Tuning an antibody against AAR022Wp

The target is AAR022Wp from Saccharomycetaceae, possibly a single domain of it: MTEEPVTKKKRVEGRDGVRPSPTADEPGMPRSTLYISNLNDQVKISTLRTNLYLLFSTFGEVLRIAMSPKLRGQAFVVLSTVDEANLAMISLKDESFFGKPLRIQFSKSDMKEV

The starting antibody Fv, numbered sequentially along each chain: VH: QVQLQESGPGLVKPSETLSLTCTVSGGSISDDYSWWGWIRQPPGKGLEWIGSILNPSFTLYNPSLKSRVTISVDTSKNQFSLKMNSMTAADTAVYYCAREELLERRRKPGRNLFAFSYWGQGTLVTVSS VL: QSALTQPPSVSGAPGQRVAISCTGSSAINIGKGGVHWYQQLPRTAPKLLIYGNSDRPSGVPDRFSGSQSGTSASLVITGLQPEDEADYFCQSLDSRLGAWVFGTGTKVTVL

Modelled complex:
Amino acid sequence: MTEEPVTKKKRVEGRDGVRPSPTADEPGMPRSTLYISNLNDQVKISTLRTNLYLLFSTFGEVLRIAMSPKLRGQAFVVLSTVDEANLAMISLKDESFFGKPLRIQFSKSDMKEV
Amino acid sequence: QVQLQESGPGLVKPSETLSLTCTVSGGSISDDYSWWGWIRQPPGKGLEWIGSILNPSFTLYNPSLKSRVTISVDTSKNQFSLKMNSMTAADTAVYYCAREELLERRRKPGRNLFAFSYWGQGTLVTVSS
Amino acid sequence: QSALTQPPSVSGAPGQRVAISCTGSSAINIGKGGVHWYQQLPRTAPKLLIYGNSDRPSGVPDRFSGSQSGTSASLVITGLQPEDEADYFCQSLDSRLGAWVFGTGTKVTVL
């Protein structure tokens, strides 16, 4: 029977920061979710989403693509395995996409609980 | 039905640049969510993928050829093209254009793979002096 | 040169079963990106026969089947017919380079 002052940390830590941070700068561990930046934000989000799906489908099974108008030039691409995500990142990084070099990183967080 | 037809010179001199064009009919190159590709086959030998373009967003090349290959699209003519620099006798082959189609897997709807489902008839390109 | 190895030829009498293997080198991991198969009749362009290891496009007879196990894929033709005499190529994605690679090709002869 011991109850240190853990009650306050439980409230704070339970607040579910489970969503990936789109602006995380720290290199992440290999994961099945990729963070894409430097997208051409003059292209409609629907057009970007469709072309990201077609592009990444070459390298693996795309489970979802998350984009928001509030996060311009950014996307999260979830592939079915870490190996597929790694292949896509190696094959596509810095290649021109709608005229801009792709920036691809492993996401800082896992998006699977969405 | 989508149909593809290659056109261009059948004879190229060593060190010169090959230019081939693929004309697409029965569909639009700009309205499709497809990759448009070039594959070659030396006489009596196997197939080699050269590269594919996802118009207009991206072009992907065979790394062994990337330094001398350019694929481009002319949407007004419904065509895509191959330019290959510094041709040698080893580049003598039948050149095919093809459409990579995103195909659904039977057991897992929504799980899709690209495969070359439509091919042109091919055009022989001979490199000789 | 291709990193996907196939036997140069196989043969069978009409009605028989033939199988064609497709084996990746250590640099290519068959099965990760799916294996596709193409039929090339004499003096014609290749035609998609099997995609994603085992799926058939519309119009391909069910006597053609594909499978994958370990680092190998296999195309099987049952009920072999004279019109099946052709070259057959496997295709996969090279998992280190992100590039399409075709197999060395197999000539099927119907006896």

The target's site spans a helical stretch from Thr50 to Phe59, the loop residues Gly60 and Glu61, helical residues between Asp83 and Leu92, and a loop from Glu95 to Phe98. Every structure and outcome here is computed, not measured in an assay. Each candidate is compared with the template, the best design so far, and its mutations carry forward only if it is predicted to bind better.

Good or bad for binding: heavy-chain L54M? Very bad, by prediction. This CDR-H2 leucine rests against the target's Leu54 and Leu55, and with methionine the antibody has no reliable placement. Both side chains are hydrophobic, so leucine's branched shape may be what matters.

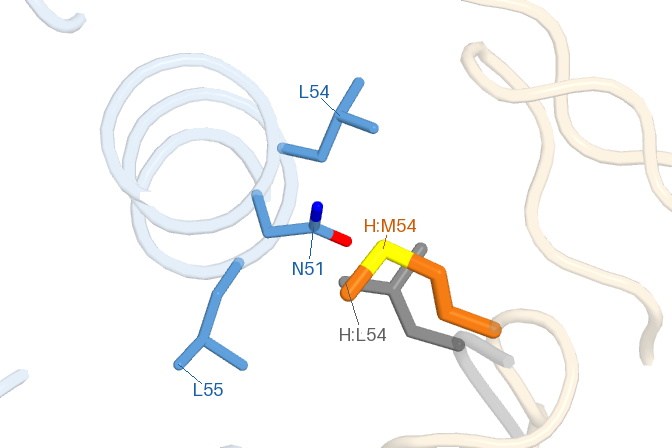
Heavy-chain L54M beside target Asn51, Leu54 and Leu55, with the old side chain gray, the new one orange and the target's residues blue. Only one of the repeated predictions is pictured each time, with dashes for its possible hydrogen bonds; the text counts only contacts that most of the models share.

If light-chain L93Y were adopted, would it be worth keeping? No, predicted binding declines. Leu93, in CDR-L3, lies against target Thr58 and Phe59. The tyrosine's position is uncertain, but its larger, hydroxyl-tipped ring may fit this spot less well.

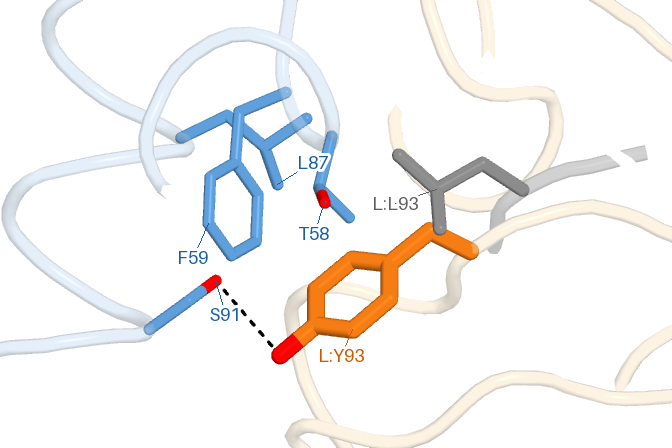
Light-chain L93Y with target Thr58, Phe59, Leu87 and Ser91.

Is heavy-chain Y33F with light-chain S95F likely to strengthen binding? No, it is expected to weaken it greatly. Tyr33, in CDR-H1, meets target Thr50 and Leu54, while Ser95, in CDR-L3, grazes target Leu87. One site loses a hydroxyl and the other gains a bulky ring. No dependable complex emerges, and either could be responsible.

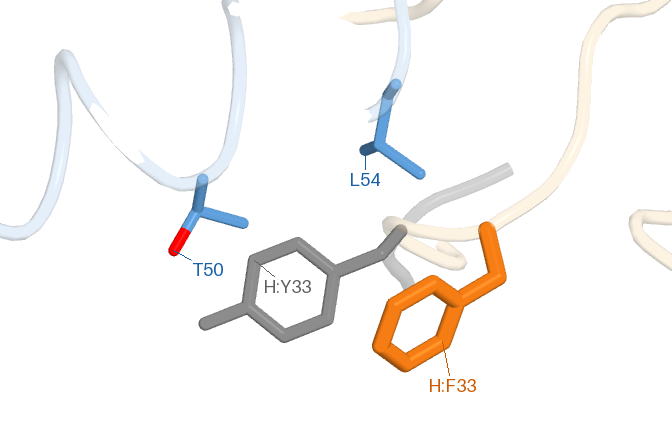
Heavy-chain Y33F with target Thr50 and Leu54.

Does heavy-chain L60V with light-chain L97N favour binding or disfavour it? The prediction strongly disfavours it. Leu60 in CDR-H2 only brushes target Phe59, as Leu97 in CDR-L3 does target Ser91. Both mutations remove hydrophobic surface, but such faint contacts do not explain why the docking becomes uncertain.

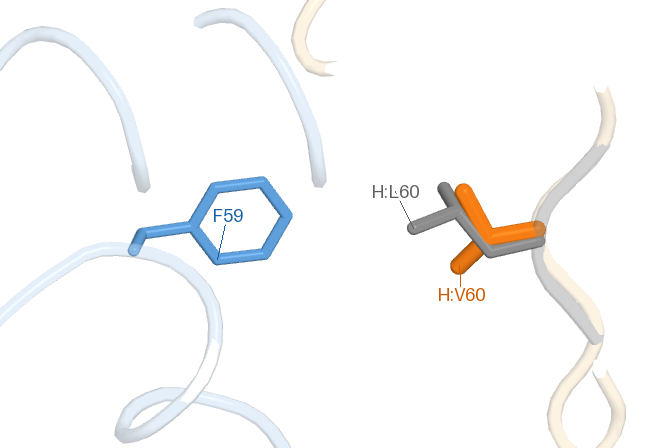
Heavy-chain L60V, laid onto the template's pose, near target Phe59.

Good or bad for binding: heavy-chain L54K with L102Y? Predicted to be very bad. Lysine brings a charge to the position facing the target's two leucines, and tyrosine enlarges a CDR-H3 residue that skims target Tyr53 and Leu54. Burying a charge is a plausible cost, though without a trustworthy structure the two effects cannot be separated.

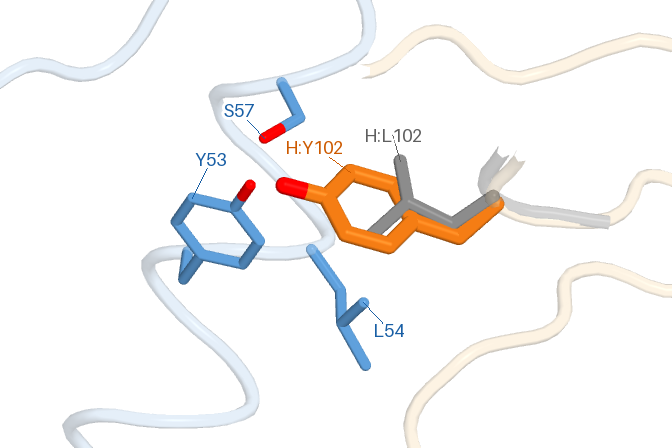
Heavy-chain L102Y, laid onto the template's pose, with target Tyr53, Leu54 and Ser57.

Would heavy-chain S57G be worth keeping? Not especially; computed binding barely changes. This CDR-H2 serine hydrogen-bonds to target Asn51, touches Phe97 and Phe98, and forms a backbone hydrogen bond with Phe98. Glycine holds none of these steadily. Heavy-chain Phe58 trades target Leu55, Leu92 and Glu95 for Asn51 and Phe98, and light-chain Trp100 reaches target Thr58, which may compensate.

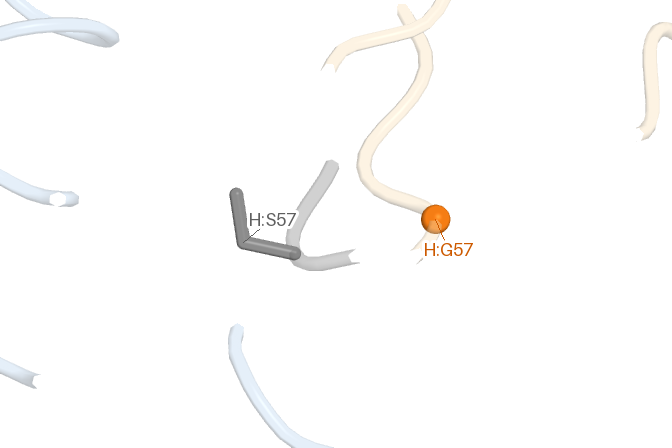
Heavy-chain S57G, with the old binder laid onto the new pose and no target residue close enough to draw.

Is heavy-chain L54Q likely to strengthen binding? No, a steep drop is predicted. Glutamine offers a polar amide to the target's greasy Leu54 and Leu55, and no convincing arrangement results. Together with methionine and lysine, it suggests that long, flexible side chains are poor substitutes for this leucine.

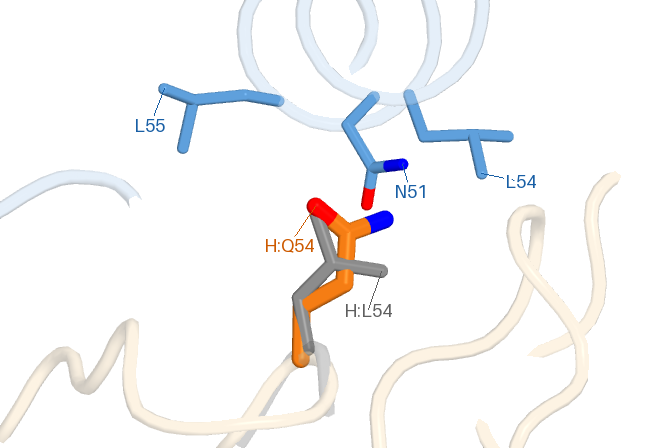
Heavy-chain L54Q, laid onto the template's pose, with target Asn51, Leu54 and Leu55.

Does heavy-chain L102P with R111I favour binding or disfavour it? It disfavours it heavily in the model, leaving the placement unresolved. Both lie in CDR-H3. Isoleucine cannot form Arg111's salt bridge with target Glu61, and proline restricts the backbone near target Tyr53 and Leu54. Either might account for the loss.

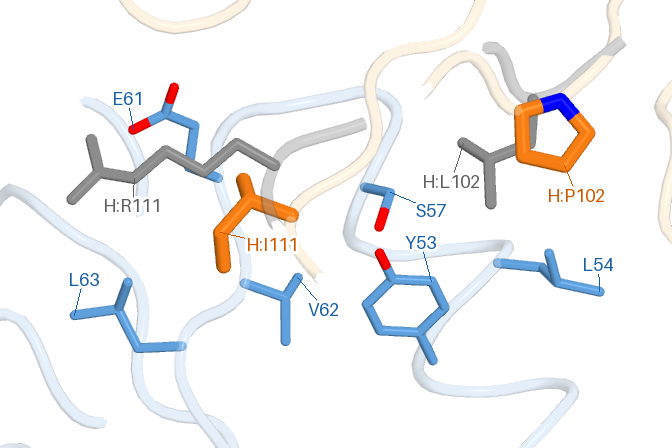
Heavy-chain R111I and L102P with target Tyr53, Leu54, Ser57, Glu61, Val62 and Leu63.

Good or bad for binding: heavy-chain N55D with N112Q? Very bad, as computed, and the complex is poorly defined. Asn55, in CDR-H2, has no lasting target contact, while Asn112, in CDR-H3, hydrogen-bonds to target Tyr53. A longer amide might misplace that bond, or the new negative charge might disturb CDR-H2.

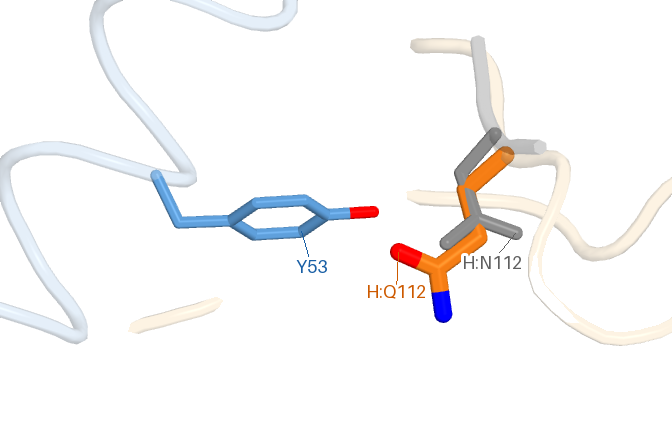
Heavy-chain N112Q, laid onto the template's pose, with target Tyr53.

If heavy-chain S57Y and F58G were adopted, would they be worth keeping? No, predicted binding falls sharply, with no settled pose. Tyrosine may crowd the place where serine meets target Asn51, Phe97 and Phe98. Glycine removes a ring that spans target Leu55, Leu92, Glu95, Ser96, Phe97 and Leu102, probably leaving a hydrophobic patch uncovered.

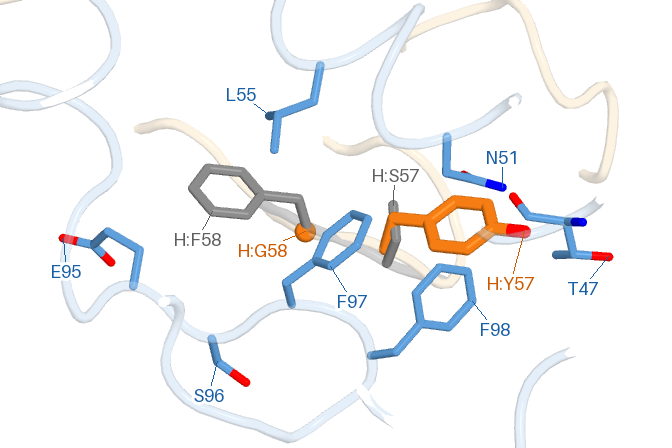
Heavy-chain S57Y and F58G, laid onto the template's pose, with target Thr47, Asn51, Leu55, Glu95, Ser96, Phe97 and Phe98.

Is heavy-chain W35F likely to strengthen binding? Yes, the prediction improves, and this candidate becomes the template. Both rings press on target Leu55 from CDR-H1, so the contacts alone do not explain the gain. The smaller phenylalanine may simply fit more comfortably against the helix.

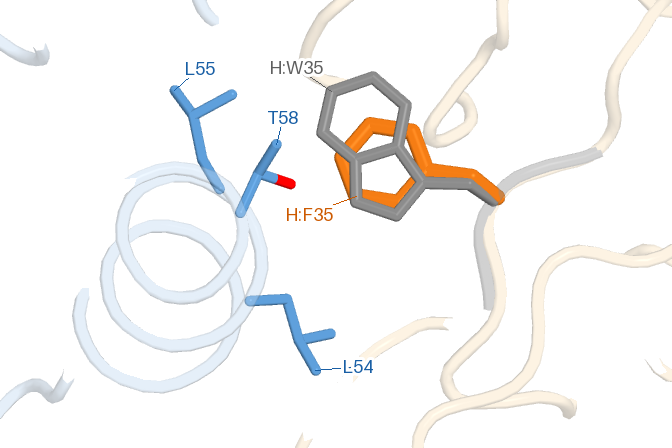
Heavy-chain W35F with target Leu54, Leu55 and Thr58.

Does heavy-chain P56E with K108H favour binding or disfavour it? It is predicted to disfavour it strongly, and the docking turns unreliable. Pro56, in CDR-H2, sits against target Phe98, whereas Lys108, in CDR-H3, makes no consistent contact. Replacing a rigid, nonpolar ring with a charged side chain is the likelier problem, though it is not tested alone.

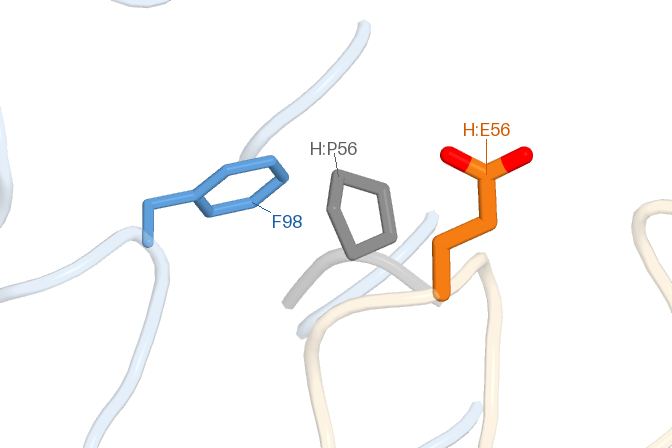
Heavy-chain P56E with target Phe98.

Good or bad for binding: heavy-chain L60K with E100S? Good, by prediction, and both enter the template. Position 60 leaves target Phe59 to form a salt bridge with Glu95, which heavy-chain Lys66 gives up. In CDR-H3, serine loses Glu100's slight contact with target Thr58. The antibody also shifts: heavy-chain Phe35 and Phe114 reach target Thr58, while heavy-chain Phe58 leaves target Ser96 and Phe97. The new charge pairing may help, but neither mutation can claim sole credit.

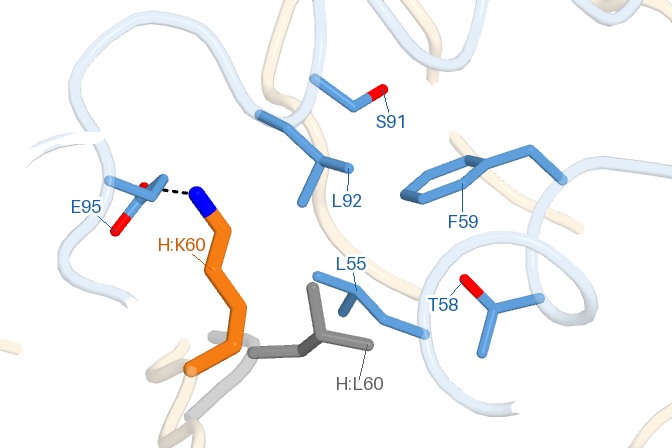
Heavy-chain L60K with target Leu55, Thr58, Phe59, Ser91, Leu92 and Glu95.

Would heavy-chain S57A with light-chain K32E be worth keeping? Yes, modelled binding improves, and both join the template. Alanine gives up the hydrogen bond to target Asn51 but still touches Asn51, Phe97 and Phe98 and keeps the backbone bond. In CDR-L1, Lys32 lies against target Asp83 and Glu84, and glutamate puts a like charge near Asp83, normally a drawback. Heavy-chain Arg111 gains contact with target Gly60. These contacts do not clearly explain the improvement.

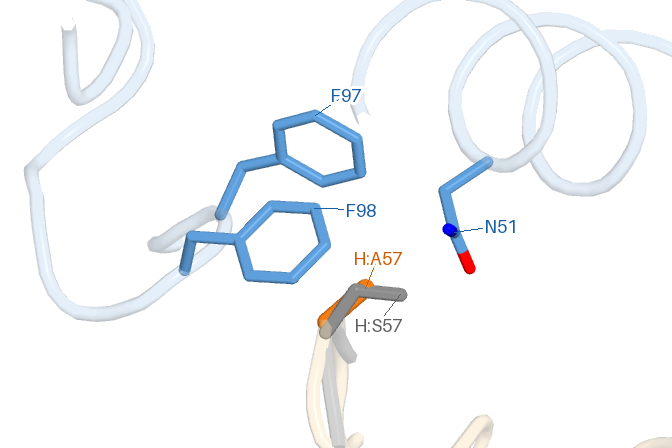
Heavy-chain S57A with target Asn51, Phe97 and Phe98.

Is heavy-chain F58L with N112T likely to strengthen binding? No, it is expected to weaken it considerably. Leucine keeps target Leu55 and gains Phe97 but loses Leu92 and Glu95. Threonine preserves the hydrogen bond to target Tyr53, while heavy-chain Arg111 leaves target Gly60 and switches its salt bridge from Glu84 to Glu61. The lost aromatic reach and the rearranged arginine could both contribute.

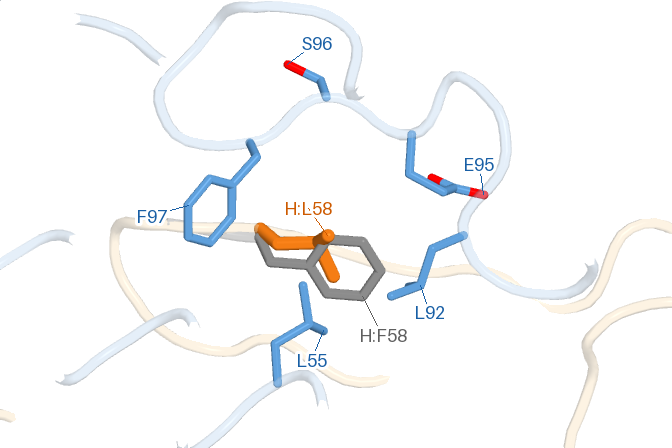
Heavy-chain F58L with target Leu55, Leu92, Glu95, Ser96 and Phe97.

The best design carries heavy-chain W35F, S57A, L60K and E100S and light-chain K32E. It has a confidently modelled interface and is predicted to bind far better than the start: VH: QVQLQESGPGLVKPSETLSLTCTVSGGSISDDYSFWGWIRQPPGKGLEWIGSILNPAFTKYNPSLKSRVTISVDTSKNQFSLKMNSMTAADTAVYYCARSELLERRRKPGRNLFAFSYWGQGTLVTVSS VL: QSALTQPPSVSGAPGQRVAISCTGSSAINIGEGGVHWYQQLPRTAPKLLIYGNSDRPSGVPDRFSGSQSGTSASLVITGLQPEDEADYFCQSLDSRLGAWVFGTGTKVTVL

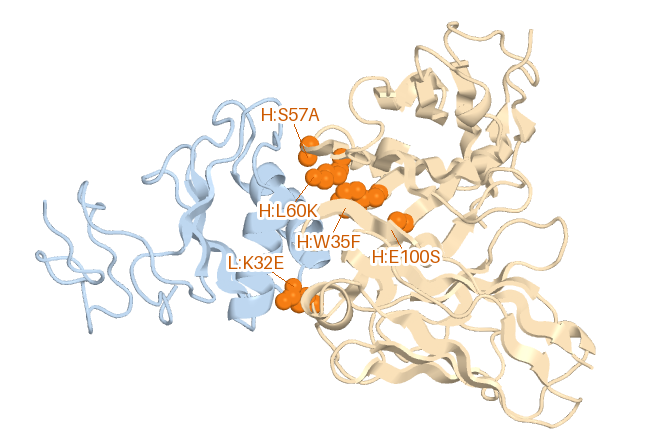
The final complex, with the target pale blue, the binder pale orange and the side chains that differ from the start as orange spheres.

For this target, the predictions favour hydrophobic cover over its Leu54, Leu55 and Thr58. Single mutations give the firmest guidance: phenylalanine over tryptophan at heavy-chain 35, leucine over methionine or glutamine at heavy-chain 54, and leucine over tyrosine at light-chain 93, facing target Phe59.

Paired mutations suggest, less firmly, keeping heavy-chain Tyr33 on target Thr50, heavy-chain Pro56 and a small residue at 57 against target Phe98, and an aromatic ring at heavy-chain 58 reaching target Leu92. Around that core, the favoured design sets heavy-chain Lys60 and Arg111 against target glutamates, and heavy-chain Asn112 in a hydrogen bond with target Tyr53. Light-chain Glu32 is never tested alone, so it is no argument for pairing like charges. The predictions advise against polar or charged side chains on the target's hydrophobic patches, bulk at heavy-chain 57, and shrinking the ring at heavy-chain 58.